# A nanobody against a CDGSH iron-binding domain

The target was the iron-binding zinc finger CDGSH type domain-containing protein.

Target sequence: MSVTIKVMDDGPFMVMGDFDIVDMEGRKFQFDKAQPIALCRCGKSASEPFCDGNHITMAYKSRVRA

Starting nanobody, numbered sequentially along its chain: QVQLQESGGGLVQAGGSLRLSCAASGNISYIINMGWYRQAPGKEREFVASINVYGVTKYADSVKGRFTISRDNAKNTVYLQMNSLKPEDTAVYYCAVIDLDLDPDFRFTLYWGQGTQVTVSS

Computed backbone of the complex, before any changes:
């Protein structure tokens, strides 16, 4: 099963599929696997690596096209 | 659409306490962040406190130790307990909610309440 990562305009990475998220030491982050996951791109989340909406409040701007 | 209903504002003497509430209703998908902002006359709206979906809180330096934010996820409600109130806390307090629409395109939307007046007299 593939994993899809959608790079949102002015926002997080949205990750869909079956995957693990591990820190630099290989330990797994716990998260609700029943939902798509939003990963911080703006660097301002209080709960990194997960998005908490601060890209909105900090007016993060980024548009990327392949 | 998400509707926000604020309550709990009013007039209080310095040193007193108030508890603000903000209930979110309507087409809620996934509330990722809730918070409070305030605007005093002639000033820009400023951040007061927030609590994200993971329970992590943030506070402006001016309110740390005096204000406590909490949320009740079952009621989609955020609270602000304001203790040791000072005249400089006088402002209109606005609830803010960030909803993530999981279907179909993962839109993040910031909603604002109408504001509730808090007045702290000396």
């Amino acid at each position: 099963m593939s994993v899809t990562i959608k790079v949102m305009d002015d926002g997080p990475f949205m990750v869909m599929g079956d995957f693990d998220i591990v820190d630099m030491e290989g330990r797994k982050f716990q998260f609700d696997k029943a939902q798509p996951i939003a990963l911080c791109r703006c660097g301002k989340s209080a709960s990194e690596p997960f998005c908490d909406g601060n890209h909105i409040t900090m007016a993060y701007k980024s548009r990327v096209r392949a | 659409q998400v509707q926000l209903q604020e309550s709990g504002g009013g007039l209080v003497q310095a040193g007193g306490s108030l508890r603000l509430s903000c209930a979110a209703s309507g087409n809620i998908s996934y509330i990722i962040n809730m918070g409070w902002y305030r605007q005093a006359p002639g000033k820009e709206r400023e951040f007061v406190a927030s609590i994200n979906v993971y329970g992590v809180t943030k506070y402006a330096d001016s309110v740390k130790g005096r204000f406590t934010i909490s949320r009740d996820n079952a009621k989609n409600t955020v609270y602000l307990q304001m203790n040791s109130l000072k005249p400089e806390d006088t402002a209109v307090y606005y609830c803010a909610v960030i909803d993530l629409d999981l279907d179909p395109d993962f839109r993040f939307t910031l909603y604002w309440g109408q504001g509730t007046q808090v007045t702290v007299s000396s």

Every structure and binding outcome here was predicted by computation, not measured.

## The target's loops

Let's begin in the binder's CDR1. Relative to the starting design, our first baseline, Ile32→Arg was predicted to weaken the association. Isoleucine had rested against the target's Cys51 and Asp52. The variant could not be placed reliably, so we cannot say what arginine did instead.

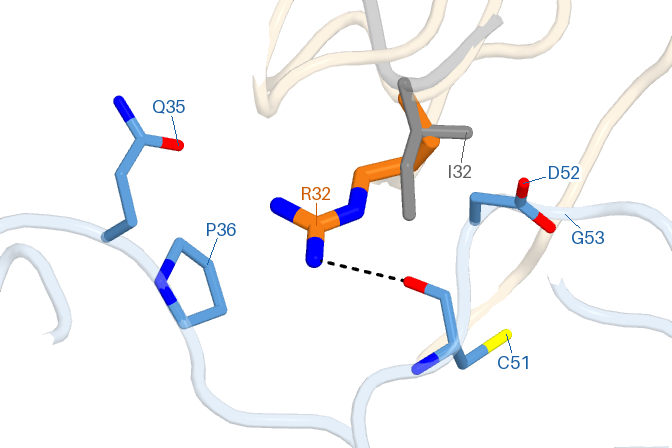
Ile32→Arg beside target Cys51, Asp52 and Gly53, with the old side chain gray, the new one orange and target residues blue. The close-ups each come from a single predicted structure, whose polar contacts are dashed; the text counts only contacts that most of the models share.

Val56→Arg in CDR2, together with Leu100→Pro in CDR3, greatly weakened predicted binding. Valine had sat against target Ala46, while leucine only grazed target Met14. No dependable pose emerged. Either arginine's bulk or proline's restricted backbone could have been responsible.

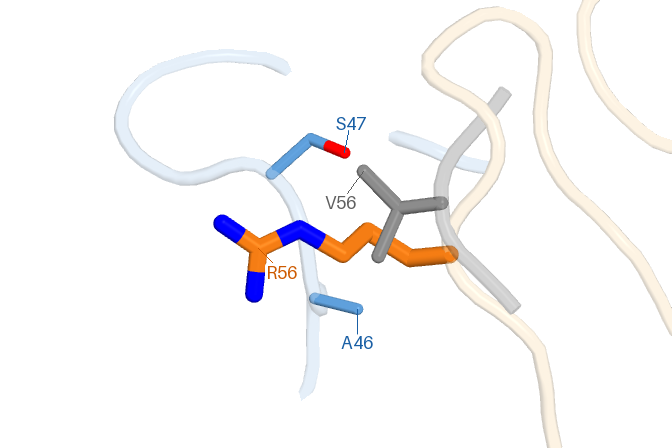
Val56→Arg near target Ala46 and Ser47.

With Leu102→Ile in CDR3, the prediction was a binder on par with the baseline. Leucine had no steady partner, whereas isoleucine reached target Pro36. The binder's Phe106 and Phe108 also picked up target Met8 and Met14, respectively. Those extra contacts brought no evident benefit, and leucine stayed.

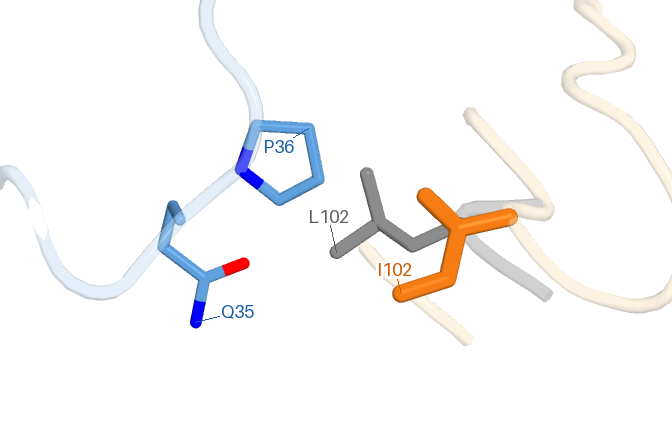
Leu102→Ile near target Gln35 and Pro36.

Compared with the baseline, Asn52→Leu in CDR2 weakened the modelled association. The binder's asparagine had hydrogen-bonded to target Ser47 and Asp52, also nestling against the latter. Leucine is similar in size, but its side chain cannot make those bonds, which may be why the variant's placement was uncertain.

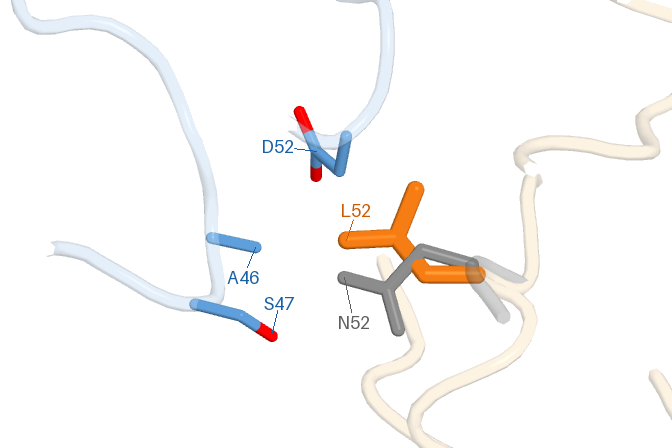
Asn52→Leu, laid onto the earlier design's pose, with target Ala46, Ser47 and Asp52.

## CDR1

Asn33→Gln improved predicted binding. Asparagine had hydrogen-bonded to the backbone of target Asp52. Glutamine kept that bond and added one to Asn54, in the target's helix. It carries the same amide on an arm one carbon longer, and that reach probably made the difference. This variant became the baseline.

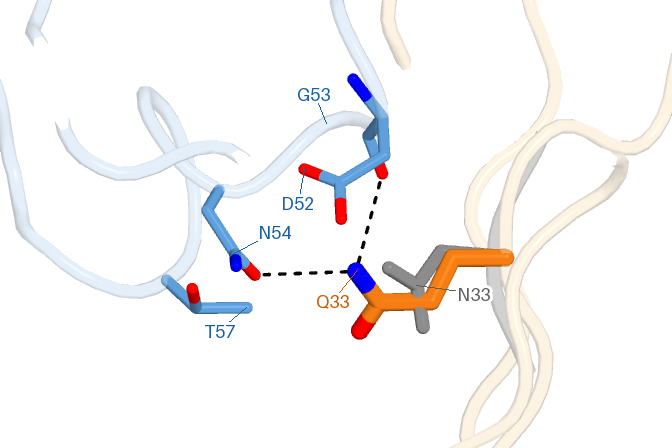
Asn33→Gln with target Asp52, Gly53, Asn54 and Thr57.

For Tyr30→Arg, the forecast was a binder likely tighter than the baseline. Tyrosine had skimmed target Gln35, and arginine only skimmed Gln35 and Pro36. Meanwhile, the binder's Ile32 traded target Cys51 for Gly53, and its Phe108 gained target Met14. These small shifts offered no clear explanation, but Arg30 was carried forward alongside Gln33.

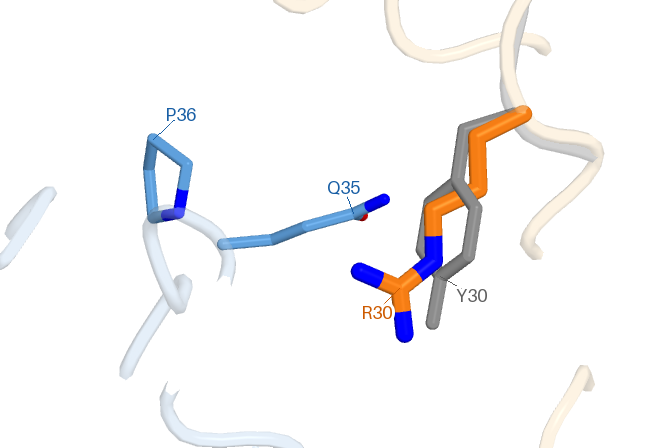
Tyr30→Arg beside target Gln35 and Pro36.

## CDR2 and the neighboring loops

Against this baseline, Asn52→Thr was predicted to weaken the association sharply. The model found no trustworthy pose. Threonine can form hydrogen bonds, but it is shorter and branched, and perhaps could not bridge target Ser47 and Asp52 as asparagine had. Polarity alone was apparently not enough.

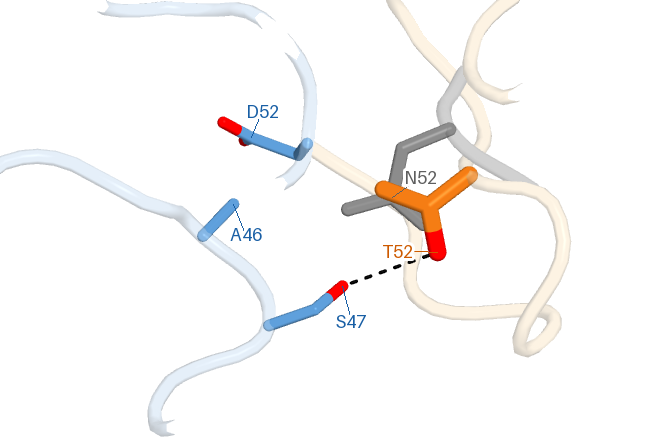
Asn52→Thr with target Ala46, Ser47 and Asp52.

Lys58→Asp, also in CDR2, had essentially no effect on computed binding. Lysine had leaned on target Ala46, while aspartate made no lasting contact. Since even a charge reversal was tolerated, this position probably contributed little. The baseline kept lysine.

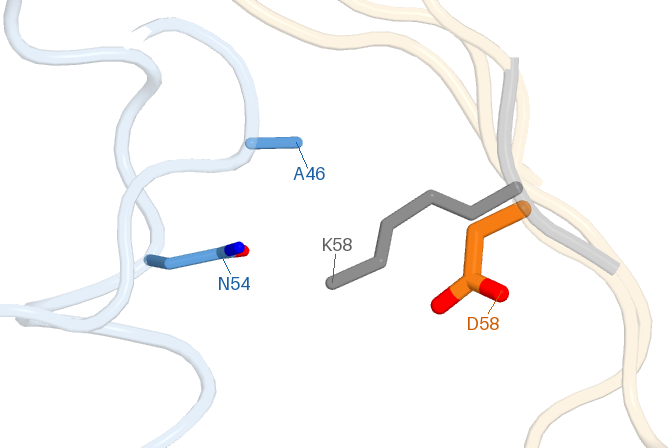
Lys58→Asp near target Ala46 and Asn54.

Ile32→Lys in CDR1, paired with Pro104→Asn in CDR3, gave a binder expected to roughly match the baseline. Lysine held on to target Asp52 but not Gly53, and asparagine lacked proline's faint touch on target Lys6. Elsewhere, the binder's Arg30 hydrogen-bonded to the backbone of target Gln35 and Pro36, and its Leu100 gained target Met14 as Phe108 lost it. Gains and losses may have cancelled, and neither change was kept.

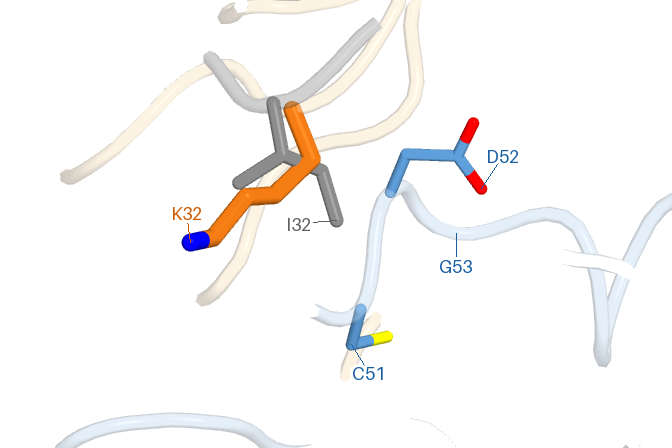
Ile32→Lys beside target Cys51, Asp52 and Gly53.

Relative to the baseline, Asn52→Phe greatly weakened the predicted association. Again, the complex could not be modelled with confidence. Leucine, threonine and now an aromatic ring had all fallen short, suggesting that target Ser47 and Asp52 favored the particular shape and hydrogen bonding of asparagine's amide.

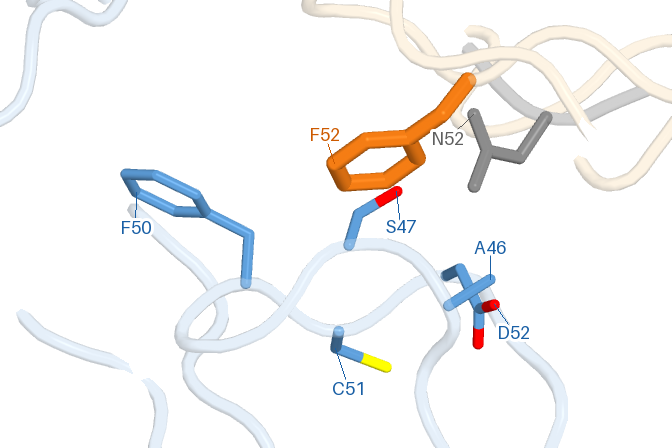
Asn52→Phe with target Ser47, Phe50 and Asp52.

## The target's helix and strands

Phe108→Tyr in CDR3 weakened predicted binding. Phenylalanine had lain among the target's strand residues Pro12 and Met14, loop residue Cys51, and helix residues His55 and Ile56. Tyrosine retained all but Met14, while the binder's Ile32 lost target Gly53. The added hydroxyl gained no hydrogen bond to the target and may have been a poor match for this largely nonpolar patch.

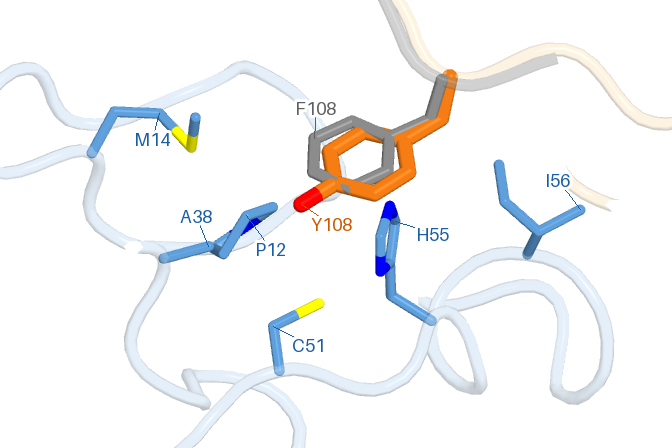
Phe108→Tyr among target Pro12, Met14, Cys51, His55 and Ile56.

Back in CDR1, Gln33→Asn left a binder predicted to be looser than the baseline. The bond to the backbone of target Asp52 survived, but the one to target Asn54 disappeared. This reversal supported the idea that glutamine's extra length mattered, and glutamine stayed.

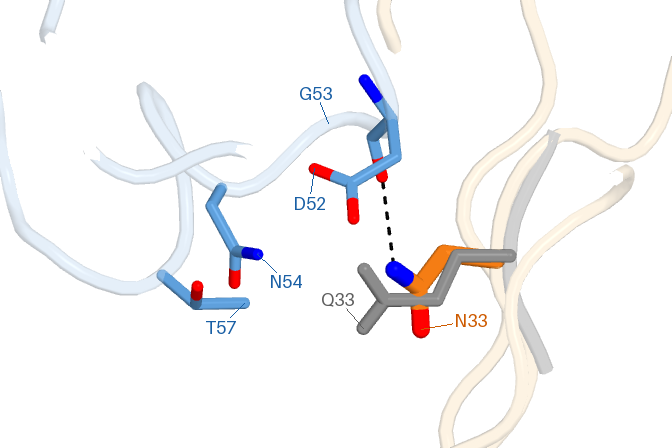
Gln33→Asn with target Asp52, Gly53, Asn54 and Thr57.

Set against the baseline, Phe108→Trp weakened the computed association. The larger ring reached target Met8 but gave up Cys51, and the binder's Ile32 again lost target Gly53. More aromatic surface did not help, perhaps because the site already fitted phenylalanine closely.

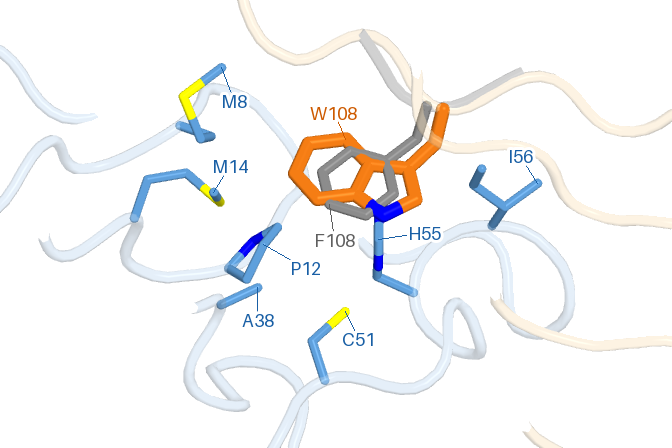
Phe108→Trp among target Met8, Pro12, Met14, Cys51, His55 and Ile56.

Phe106→Leu with Phe108→Gln, both in CDR3, severely weakened modelled binding. In the baseline, Phe106 spread across target Lys6, Met8, Met14, Met16 and Pro36, of which leucine kept only Met14 and Pro36. Gln108 touched and hydrogen-bonded to target His55 but lost the ring's other partners.

The binder's Ile32 also lost target Gly53. New contacts from its Arg30 and Leu102 to target Pro36, and from Leu100 to target Met14, did not compensate. Lost nonpolar packing was the likely cost, though we cannot divide it between the changes.

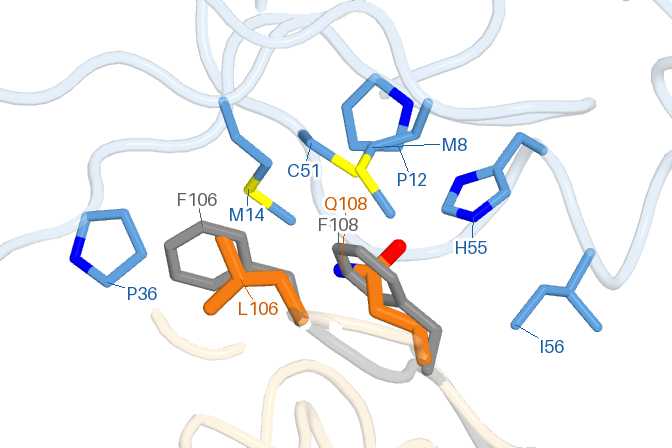
Phe106→Leu and Phe108→Gln with target Met8, Pro12, Met14, Pro36 and His55.

For Ile98→Thr, also in CDR3, the prediction was a far looser binder. Isoleucine had pressed against target Gly53, whereas threonine only brushed Gly53 and Ile56. The binder's Arg30 gained a hydrogen bond to target Gln35, to little avail. Glycine has no side chain, so covering it plausibly takes the nonpolar reach that isoleucine offers and threonine lacks.

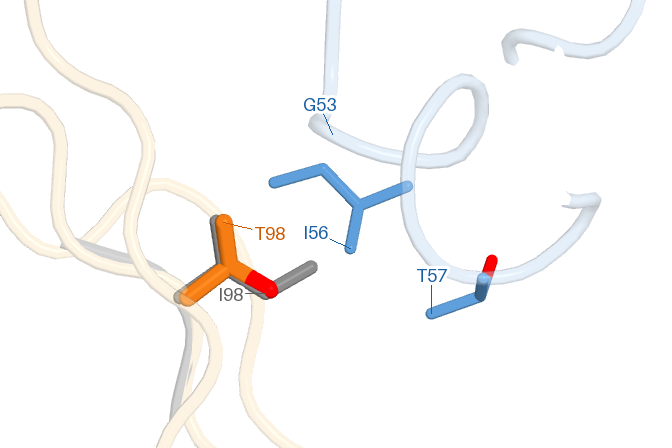
Ile98→Thr near target Gly53, Ile56 and Thr57.

Relative to the baseline, Phe108→His was expected to weaken the association. The smaller, more polar ring kept target Pro12, His55 and Ile56 but lost Met14 and Cys51. The binder's Arg30, Ile32, Leu100 and Leu102 shifted their contacts just as in the variant carrying Gln108. Taken together, the replacements suggested that both phenylalanine's size and its nonpolar character counted.

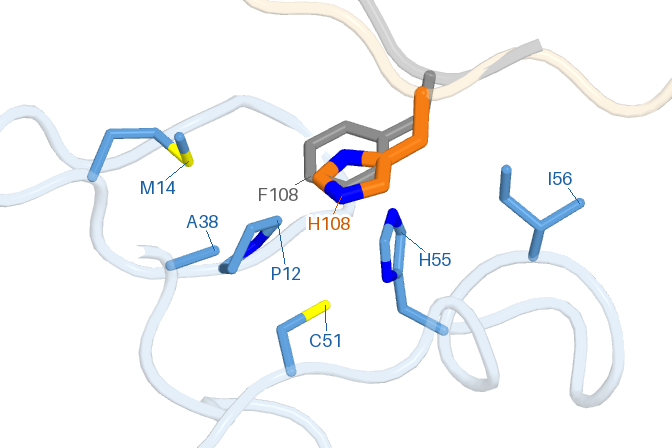
Phe108→His among target Pro12, Met14, Cys51, His55 and Ile56.

Phe106→Trp weakened predicted binding. Tryptophan stayed on target Lys6, Met14 and Met16 but lost Met8 and Pro36, and the binder's Ile32 slipped off target Gly53. Flexible methionines generally make good partners for aromatic rings, but this larger ring apparently fitted less well.

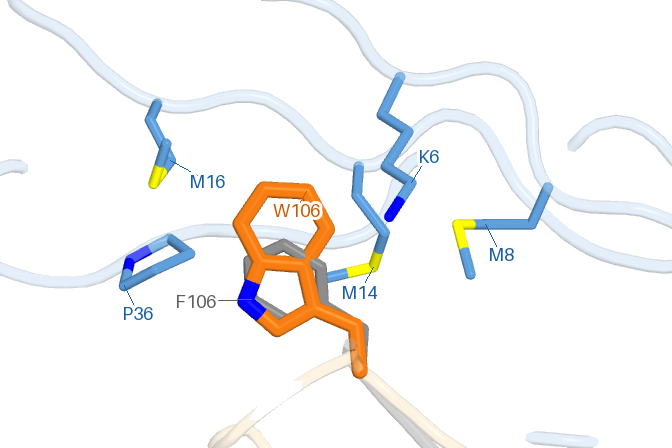
Phe106→Trp with target Lys6, Met8, Met14, Met16 and Pro36.

## Across the binder's loops

Ile32→Met in CDR1, together with Val56→Gly in CDR2, gave a binder predicted to be tighter than the baseline. Isoleucine had rested on target Asp52 and Gly53, while methionine only grazed Cys51 and Asp52. Likewise, valine's packing against target Ala46 gave way to glycine's light contact with Ala46 and Ser47.

Elsewhere, the binder's Arg30 hydrogen-bonded to the backbone of target Pro36, and its Phe108 exchanged target Met14 for Gly53. Removing stiff, branched residues may have let the loops settle, but the contacts did not establish that, and neither change could be credited alone. Both entered the baseline.

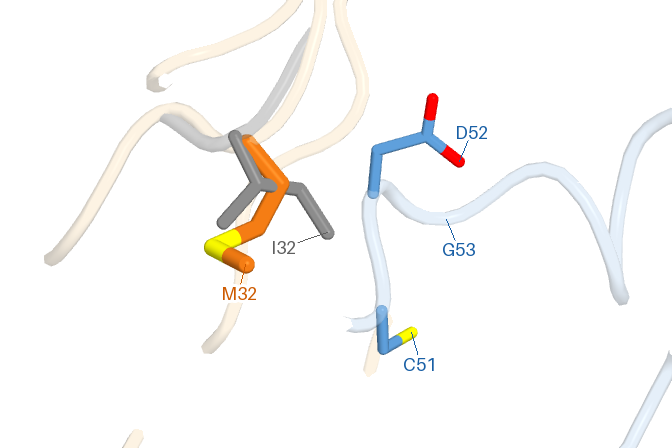
Ile32→Met beside target Cys51, Asp52 and Gly53.

Compared with that baseline, Leu102→Ile plus Phe106→Gly in CDR3 weakened the modelled association. Leucine had skimmed target Gln35, and isoleucine settled against Pro36. Glycine, however, gave up the ring's packing on target Lys6, Met14, Met16 and Pro36, leaving only faint contact with Met8 and Met14. The binder's Arg30 also lost its bond to target Pro36. Because Leu102→Ile alone had been neutral on an earlier baseline, the missing ring was the likelier cause.

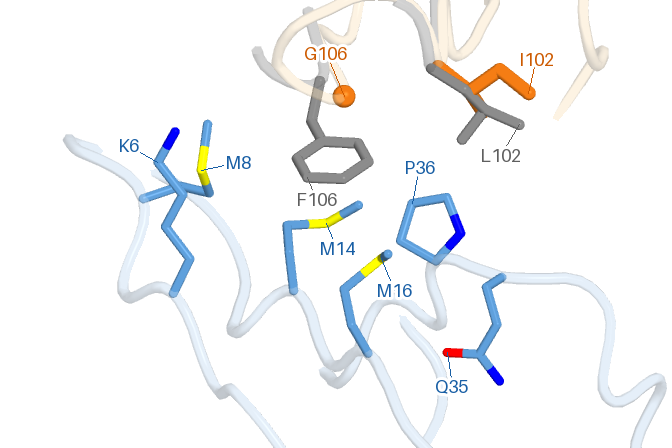
Leu102→Ile and Phe106→Gly with target Lys6, Met8, Met14, Met16, Gln35 and Pro36.

## The whole interface

The best design carried Tyr30→Arg, Ile32→Met, Asn33→Gln and Val56→Gly. It was predicted to bind far better than the starting nanobody, and its interface was modelled with moderate confidence.

Final sequence: QVQLQESGGGLVQAGGSLRLSCAASGNISRIMQMGWYRQAPGKEREFVASINVYGGTKYADSVKGRFTISRDNAKNTVYLQMNSLKPEDTAVYYCAVIDLDLDPDFRFTLYWGQGTQVTVSS

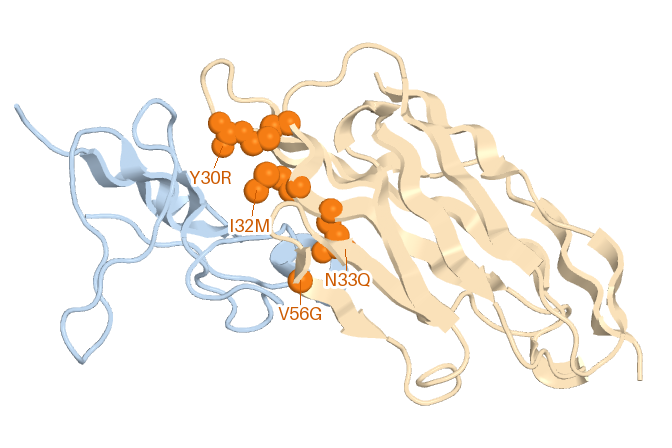
The final complex, with the target pale blue, the binder pale orange and the side chains that differ from the start shown as orange spheres.

So what did this target want from a binder? In CDR3, the predictions favored well-fitted nonpolar side chains: Phe106 across the target's methionine-rich strands, Phe108 between target Pro12, Cys51 and the helix, and Ile98 over target Gly53. For hydrogen bonding, they favored amides of particular lengths, with the binder's Asn52 meeting target Ser47 and Asp52, and its Gln33 spanning target Asp52 and Asn54.

Around that core, they favored Arg30 and the pairing of Met32 with Gly56, while binder positions 58 and 102 tolerated the single changes tried. The binder's Tyr54 lay against target Ser47 and Phe50, and its Leu110 against target Ile56, but neither was ever varied.

The predictions argued against replacing the binder's Asn52, shortening Gln33, making position 98 smaller and polar, or exchanging either phenylalanine for something bigger, smaller or more polar. They also disfavored Arg32, and Arg56 combined with Pro100. An added hydrogen bond looked most useful when the nonpolar packing stayed intact.